# Changing an antibody Fv against a bacterial DUF86 domain-containing protein

The target is a bacterial DUF86 domain-containing protein: MKDNKVFLRHILERIGRVELYIRDADWENFQSDIKTVDAVVRNIEVIGEAATDMSGEFREQTKQIKWRKIIDTRNRIIHGYASVDLEIIWDISQNDLPVLKKQIEEILKDLT

The starting Fv, with VH and VL each numbered sequentially: VH: QVQLVQSGSELKKPGASVKVSCKASGYTFTSYTIHWVRQAPGQGLEWMGWISTKTGKPTYADDFKGRFVFSLDTSVSTAYLQISSLKAEDTAVYYCARQDKLPPYLIYWGQGTLVTVSS VL: DIVMTQSPLSLPVTPGEPASISCKSSQSLDRYGITSGSLAWYLQKPGQSPQLLIYWLSYRFSGVPDRFSGSGSGTDFTLKISRVEAEDVGVYYCKQNGLRQAFGQGTKLEIK

A model of the two together, with the target as the first chain:
């Protein structure tokens, strides 16, 4: 049994962790901070996993979120164990996660 | 209040050098990157690059690799743009700008520094 | 590096009428996430420094009137002004906000 609100809140929590980890970073110190990089990558993976656990019906009802791209990012990270493109990870954290957060917050308001 | 105050206009001859300053106030200087943007007379904005205020490492746009050098003095919260071997085509207004974190865009700009290169 | 190409470069408008500015990128801006989050629009009013108008494709910056809207995807982006006012005069720039940034050439909006 899938509970879409639980997965949405889980995604928000993970975005929040990424925001905390990079709060004082720029690109130059991020790419050399291996511990922070690993933590950010881990949370992007978890976000993608939560997206795969949502029902297909719910994903169809919320097409403003690019669910397939979120899931594909997780799959690329998992299968790309030889190297991770840090520029892509940084770009996701700066330009994708904040927008996803806003979209999920609006969806959650509609579900209450 | 966040402010970026740039040094005054400069009049230079070809072959000389110039150093433009950008003094930041109202925030923790090392928490935000500084970008440089050029605008030649009657022309559009050109991104020149940025400098990490945490590491001091610059990144230059392709057209600005060489004669253009970004630097910092964190003790006085100031970024610098130095241009060597000045050419007439370097005549422009040079802006500094701070990249914010949320959203991660250039929001606070200096007033611009006119550098004029003529014989 | 990414090249941003605007059209038109000059836009005379009758007050009260709509305006539309096109911006095209040399590469897609929505490769890895939620659509084109690295795209912004700036306005430079006469004698002033540039100011942020639209960020993350379609979000209005603080104080920007709702007559301004941004849209697009992939390589094609549009800024619309539903009813132009005298205070809207200036040069409009699209900007790609990746690790290596790029401005369009600018579109000069003038009142006829």
């Amino acid at each position: 049994m899938k509970d879409n609100k639980v997965f949405l809140r889980h995604i928000l929590e993970r975005i929040g962790r990424v925001e905390l980890y990079i709060r004082d970073a720029d690109w130059e110190n991020f790419q050399s901070d291996i511990k922070t990089v690993d933590a950010v990558v881990r949370n992007i993976e978890v976000i993608g996993e939560a997206a795969t656990d949502m029902s297909g019906e719910f994903r169809e009802q919320t097409k403003q979120i690019k669910w397939r791209k979120i899931i594909d990012t997780r799959n690329r990270i998992i299968h790309g164990y030889a190297s991770v493109d840090l520029e892509i990870i940084w770009d996701i954290s700066q330009n994708d996660l904040p927008v996803l957060k806003k979209q999920i917050e609006e969806i959650l308001k509609d579900l209450t | 209040q966040v402010q970026l105050v740039q040094s005054g206009s400069e009049l230079k001859k070809p072959g000389a050098s110039v150093k433009v300053s950008c003094k930041a106030s109202g925030y923790t200087f090392t928490s935000y990157t500084i970008h440089w943007v050029r605008q030649a007379p009657g022309q559009g904005l050109e991104w020149m690059g940025w400098i990490s205020t945490k590491t001091g490492k610059p990144t230059y746009a392709d057209d600005f690799k060489g004669r253009f050098v970004f630097s910092l003095d964190t003790s006085v919260s100031t970024a610098y743009l130095q241009i060597s071997s000045l050419k007439a085509e370097d005549t422009a207004v040079y802006y500094c700008a701070r990249q914010d974190k949320l959203p991660p865009y250039l929001i606070y700009w200096g007033q611009g520094t006119l550098v004029t290169v003529s014989s | 590096d990414i090249v941003m190409t605007q059209s038109p470069l000059s836009l005379p408008v009758t007050p009260g009428e709509p305006a539309s500015i096109s911006c095209k990128s040399s590469q897609s801006l929505d490769r890895y996430g939620i659509t084109s989050g690295s795209l912004a629009w700036y306005l430079q009013k006469p004698g002033q420094s540039p100011q942020l108008l639209i960020y993350w494709l379609s979000y209005r910056f603080s104080g920007v009137p709702d007559r301004f809207s941004g849209s697009g995807s992939g390589t094609d982006f549009t800024l619309k002004i539903s009813r132009v006012e005298a205070e809207d005069v200036g040069v409009y720039y699209c900007k790609q906000n990746g690790l290596r940034q790029a401005f369009g050439q600018g579109t000069k909006l003038e009142i006829k």

The structures here are computed rather than measured, so read every effect on binding as a prediction.

## VL S38D

What does an aspartate do at this CDR-L1 position? It is expected to reduce affinity. VL Ser38 rests against target Asn95, and the aspartate hydrogen-bonds to that residue but also brings its negative charge close to target Asp91. Repulsion probably outweighs the new bond, and the starting Fv remains the working design.

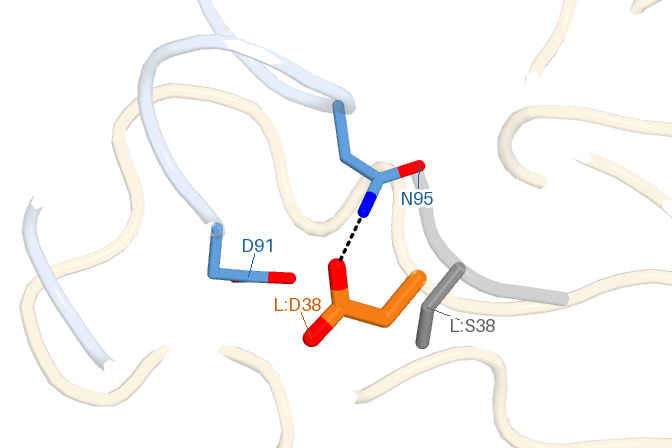
VL S38D beside target Asp91 and Asn95, with the old side chain gray, the new one orange and target residues blue. Only one of the repeated predictions is pictured each time, with dashes for its possible hydrogen bonds; some don't hold up in repeat predictions, and the text doesn't count them.

## VH S52A + VH Y105W + VL S38T

How do changes in CDR-H2, CDR-H3 and CDR-L1 fare together? The mutant ranks far worse. It cannot be placed reliably on the target, so its contacts are unknown. Alanine lacks the hydroxyl with which VH Ser52 bonds to target Asp26, while the other changes add bulk near target Asn95. Either could be responsible.

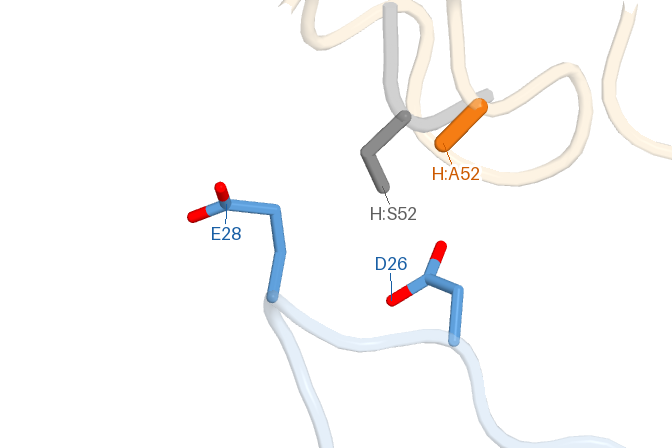
VH S52A with target Asp26 and Glu28.

## VL G33A

Does an added methyl group matter in CDR-L1? Predicted affinity is about the same. VL Gly33 only grazes target Lys69 and Asp96, and alanine merely adds a faint contact with target Asp91. The working design keeps glycine.

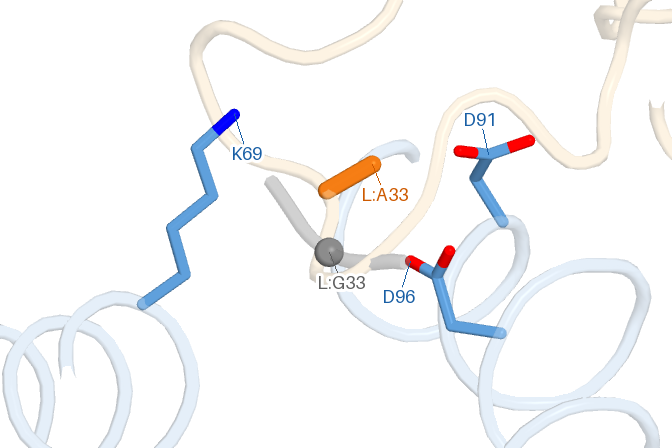
VL G33A near target Lys69, Asp91 and Asp96.

## VH K54R + VH L106S + VL Y32D + VL Y59F

What if four loops change at once? The combination is computed to be unfavorable. VH Arg54 preserves the lysine's hydrogen bond to the target Asp24 backbone, VL Phe59 still lies against target Lys102, and VH position 106 has no lasting contact either way.

VL Asp32, however, gives up the tyrosine's contact with target Ile88. The backbone bond from VL Asp30 to target Lys69 also disappears, as does the contact between VH Thr33 and target Asp26. A loosened CDR-L1 may contribute, but no single change can be blamed.

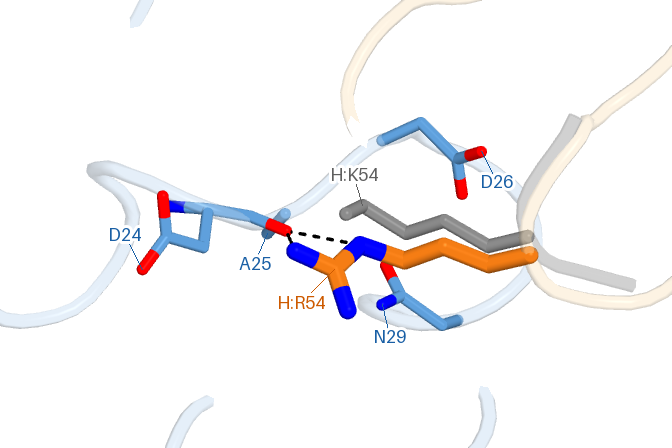
VH K54R among target Asp24, Ala25, Asp26 and Asn29.

## VH K54I

How does a hydrophobic side chain compare with this CDR-H2 lysine? The two rank about equally, and lysine stays. Isoleucine loses the hydrogen bond to the target Asp24 backbone and settles against target Asp26 and Asn29, which may compensate. A positive charge seems dispensable here.

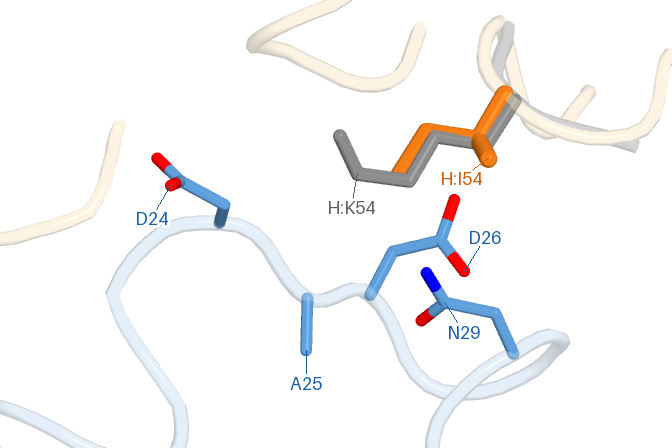
VH K54I with target Asp24, Ala25, Asp26 and Asn29.

## VH K54N

And a short polar side chain in the same place? Predicted affinity is lower. Asparagine hydrogen-bonds to target Asn29 but abandons the lysine's contacts with target Asp24 and Ala25. Since isoleucine is tolerated, the likely shortfall is nonpolar surface to lay against the target.

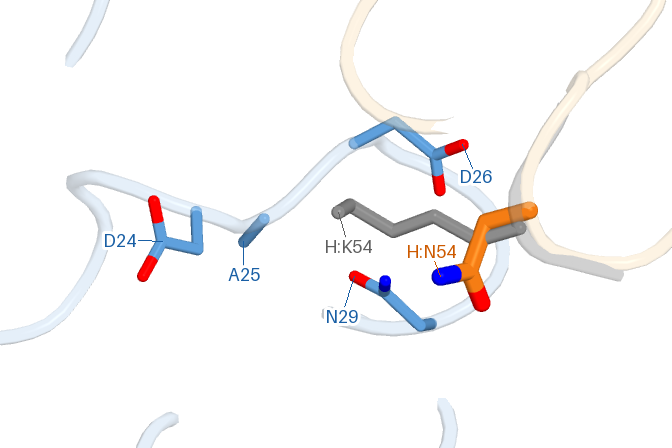
VH K54N alongside target Asp24, Ala25, Asp26 and Asn29.

## VH S52T + VL G33R + VL I34V

What comes of a threonine in CDR-H2 with two adjacent changes in CDR-L1? Together they are expected to reduce affinity greatly. No dependable bound structure emerges. In the working design, VH Ser52 bonds to target Asp26 and VL Ile34 reaches target Leu100. A branched threonine or a shorter valine could disturb those contacts, and arginine may not fit where glycine sits, but these remain guesses.

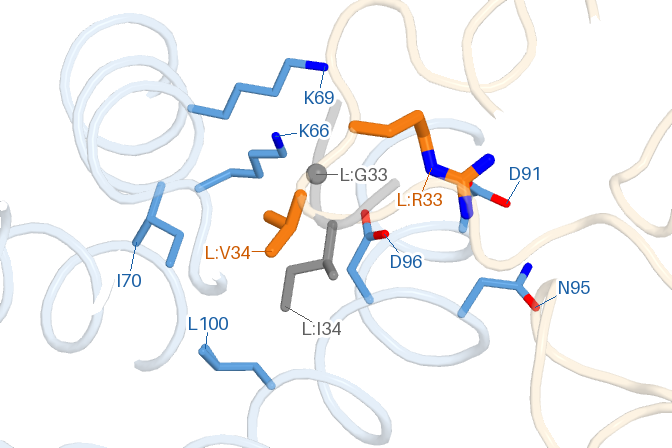
VL G33R + VL I34V, overlaid on the working design's pose, near target Lys69, Asp91, Asp96 and Leu100.

## VL G33N

What happens when asparagine alone replaces that glycine? Predicted affinity is essentially unchanged, so glycine remains. VL Asn33 hydrogen-bonds to target Asp91 and Asp96, while VL Tyr32 and Thr35 gain contacts with target Arg76 and Asp96, respectively. The contacts do not explain the tie, though new polar bonds often only repay the cost of shedding water.

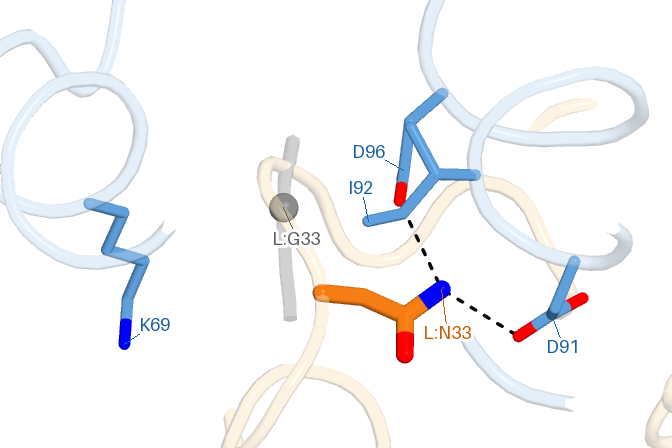
VL G33N with target Lys69, Asp91, Ile92 and Asp96.

## VH W50Y

Does the kind of aromatic ring matter in CDR-H2? This mutant ranks level with the working design, which keeps tryptophan. VH Trp50 lies across target Trp27 and Glu28, whereas tyrosine hydrogen-bonds to Glu28. That bond may offset the lost packing, including that of VH Thr33 against target Asp26.

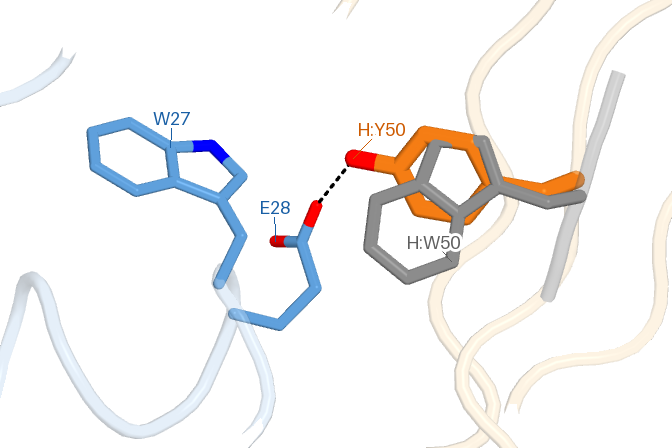
VH W50Y beside target Trp27 and Glu28.

## VH K57Y + VH P104A + VH Y105K + VL L99N

How does a set spanning CDR-H2, CDR-H3 and CDR-L3 fare? Predicted affinity is far lower. VH Tyr57 cannot keep the lysine's salt bridge to target Glu28, VH Ala104 loses the proline's contact with target Gln94, and VH Lys105 finds no steady partner.

VL Asn99 still meets target Glu87 but leaves target Trp27 and Trp90, whose rings suit a nonpolar leucine. VH Trp50 also comes away from the target. The damage probably reflects several of these losses.

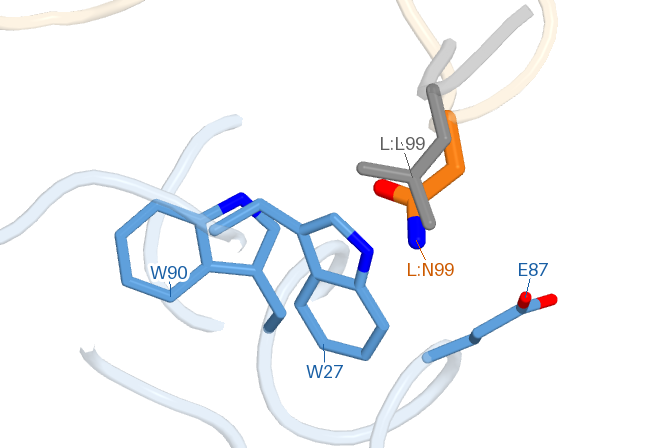
VL L99N with target Trp27, Glu87 and Trp90.

## VL R31E + VL Y59F + VL G98K

What about one change in each VL CDR? The mutant ranks better and becomes the working design. In CDR-L3, Lys98 forms a salt bridge with target Asp91, where glycine had no lasting contact. VL Glu31, replacing an unengaged arginine, bonds through its backbone to target Arg76, and VL Phe59 meets target Lys102 as tyrosine did.

Elsewhere, VL Asn97 gains a hydrogen bond to target Asn95, while VH Thr33 leaves target Asp26. The new charge pair is a plausible contributor, but the gain belongs to the set.

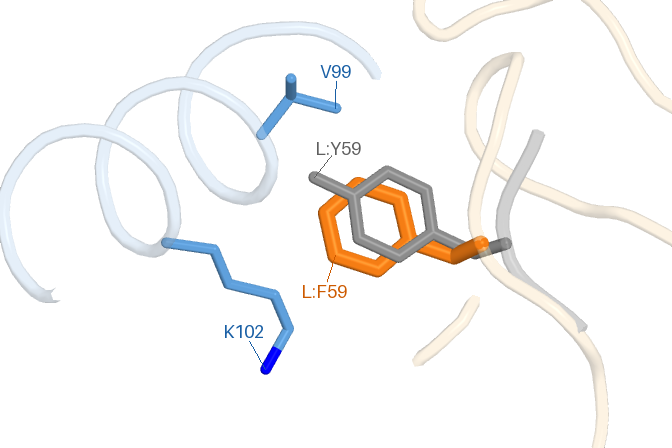
VL Y59F near target Val99 and Lys102.

## VH S52R

What does arginine do in place of this CDR-H2 serine? It is computed to be strongly unfavorable. The serine's hydrogen bond to target Asp26 becomes a salt bridge, yet VH Lys54 loses target Asp24 and Ala25, and VL Asn97 loses target Asn95. The long side chain seems to unseat other contacts. Alanine and threonine also appeared in much poorer mutants, consistent with a snug site suited to serine.

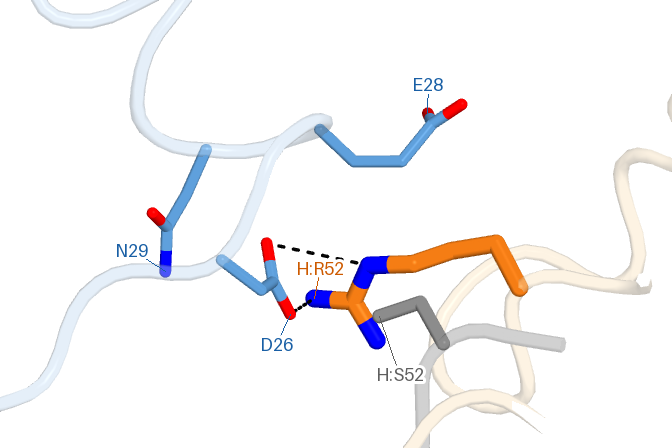
VH S52R with target Asp26, Glu28 and Asn29.

## VH W50R + VL W56N + VL L99K

What follows when two tryptophans and a leucine become polar or charged? The mutant ranks far worse. VH Arg50 trades the ring's packing for a salt bridge to target Glu28, while VH Lys57 loses its own bridge to that residue. In CDR-L2, Asn56 retains target Val99 but not Pro98 or Lys102, and VL Lys99 keeps target Glu87 but not Trp27. Polar groups apparently cannot replace this much nonpolar contact.

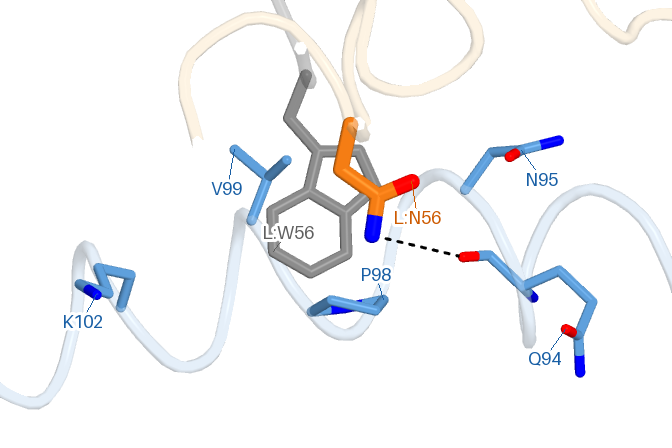
VL W56N beside target Pro98, Val99 and Lys102.

## VH T55S + VH Y105R + VL D30F + VL F59Y

How does restoring VL Tyr59 fare alongside three other changes? The set is expected to reduce affinity. VL Phe30 keeps the backbone bond to target Lys69 but forfeits the aspartate's salt bridge, a plausible cost. VH Ser55 and VL Tyr59 behave much like their predecessors, and VH Arg105 loses a faint contact with target Asn95. VH Trp50, VH Lys54 and VL Asn97 also shed contacts, so the cause may be spread out.

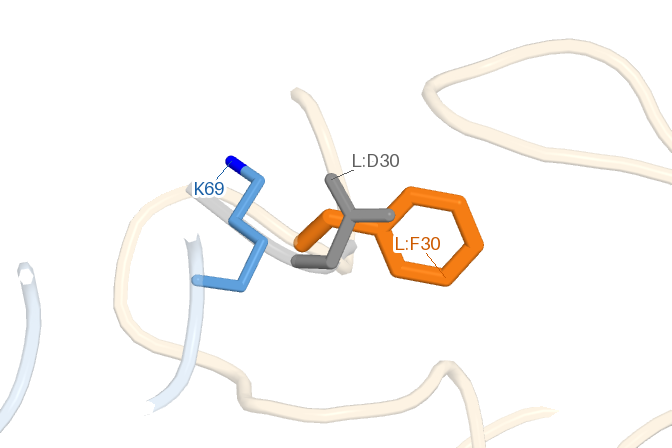
VL D30F next to target Lys69.

## VL D30G + VL F59L + VL L99Q

What if the VL loops take glycine, leucine and glutamine? Predicted affinity is much lower. The modelled complex is too uncertain to read new contacts from. The changes remove the charge that pairs with target Lys69, the ring against target Lys102 and the leucine against target Trp27, and any of these could matter.

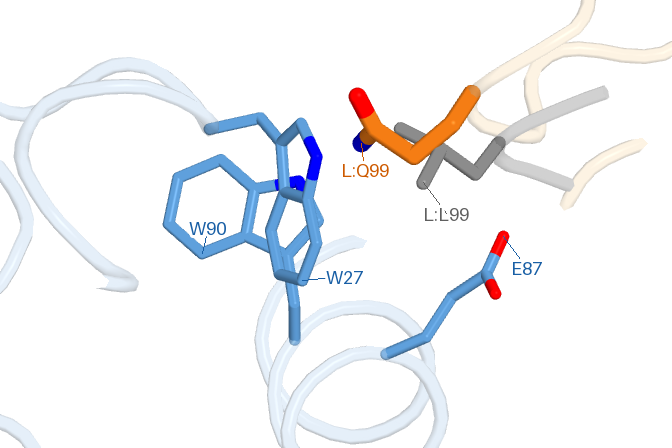
VL L99Q among target Trp27, Glu87 and Trp90.

## VL S36D

What does aspartate do at position 36 of CDR-L1? It is expected to enhance affinity, and it joins the working design. Serine only brushes target Asp96, whereas aspartate forms a salt bridge with Lys66 in a target loop. VL Asp30 and framework VL Ser73 now engage that lysine too. At target Asp91, VL Lys98 loses its salt bridge while VL Leu99 gains a backbone bond.

Recall VL S38D, the same chemistry two positions away. The difference is probably the neighbor: an acid there, a lysine here.

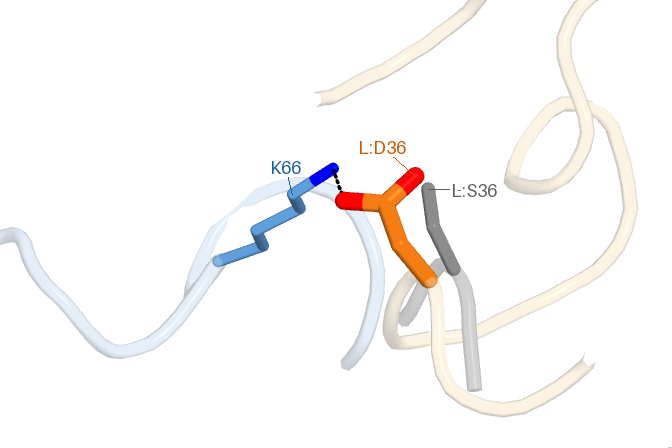
VL S36D beside target Lys66.

## VH L102N + VH Y105F + VL Y32D + VL F61L

How does VL Y32D fare in different company? This combination is computed to be favorable, and all four changes are kept. Where tyrosine leaned on target Arg76 and Ile88, VL Asp32 holds Ile88 and bonds to Arg76 through its backbone. VL Trp56 gains a bond to the target Gln94 backbone and contact with target Asn95.

VH position 102 and VL position 61 remain without steady contacts, and VH Phe105 still only skims target Asn95. An acid near an arginine is reasonable, but VL Y32D also appeared in a poorer mutant, so it cannot take the credit alone.

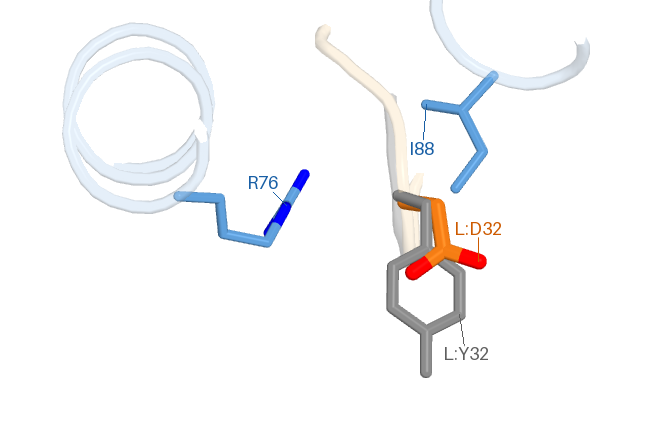
VL Y32D with target Arg76 and Ile88.

## What this target wants from a binder

The best design carries VH L102N + VH Y105F + VL R31E + VL Y32D + VL S36D + VL Y59F + VL F61L + VL G98K. It ranks far better than the start, and its interface is modelled with confidence.

Its sequence: VH: QVQLVQSGSELKKPGASVKVSCKASGYTFTSYTIHWVRQAPGQGLEWMGWISTKTGKPTYADDFKGRFVFSLDTSVSTAYLQISSLKAEDTAVYYCARQDKNPPFLIYWGQGTLVTVSS VL: DIVMTQSPLSLPVTPGEPASISCKSSQSLDEDGITDGSLAWYLQKPGQSPQLLIYWLSFRLSGVPDRFSGSGSGTDFTLKISRVEAEDVGVYYCKQNKLRQAFGQGTKLEIK

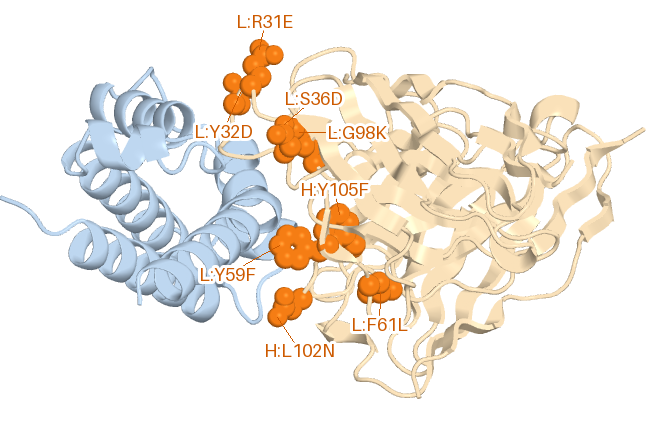
The whole final complex, with the target pale blue, the binder pale orange and side chains that differ from the start as orange spheres.

The predictions favor an acidic CDR-L1 facing target Lys66, Lys69 and Arg76. VL Asp36 has the clearest support, having been tested alone. Support for VL Asp30, Glu31 and Asp32, and for VL Lys98 beside target Asp91, comes only from combinations.

They also favor keeping nonpolar bulk against the target's helices: VL Leu99 at target Trp27 and Trp90, VL Trp56 at target Pro98 and Val99, and an aromatic ring at VH position 50. VH position 52 does best with a small serine bonding to target Asp26, while VH position 54 accepts lysine or isoleucine.

They disfavor an acid at VL position 38 near target Asp91, a bulky residue at VH position 52, asparagine at VH position 54, and sets that make the nonpolar anchors polar. A new hydrogen bond or salt bridge is not enough by itself to raise predicted affinity, so weigh each against the charges around it and the contacts it displaces.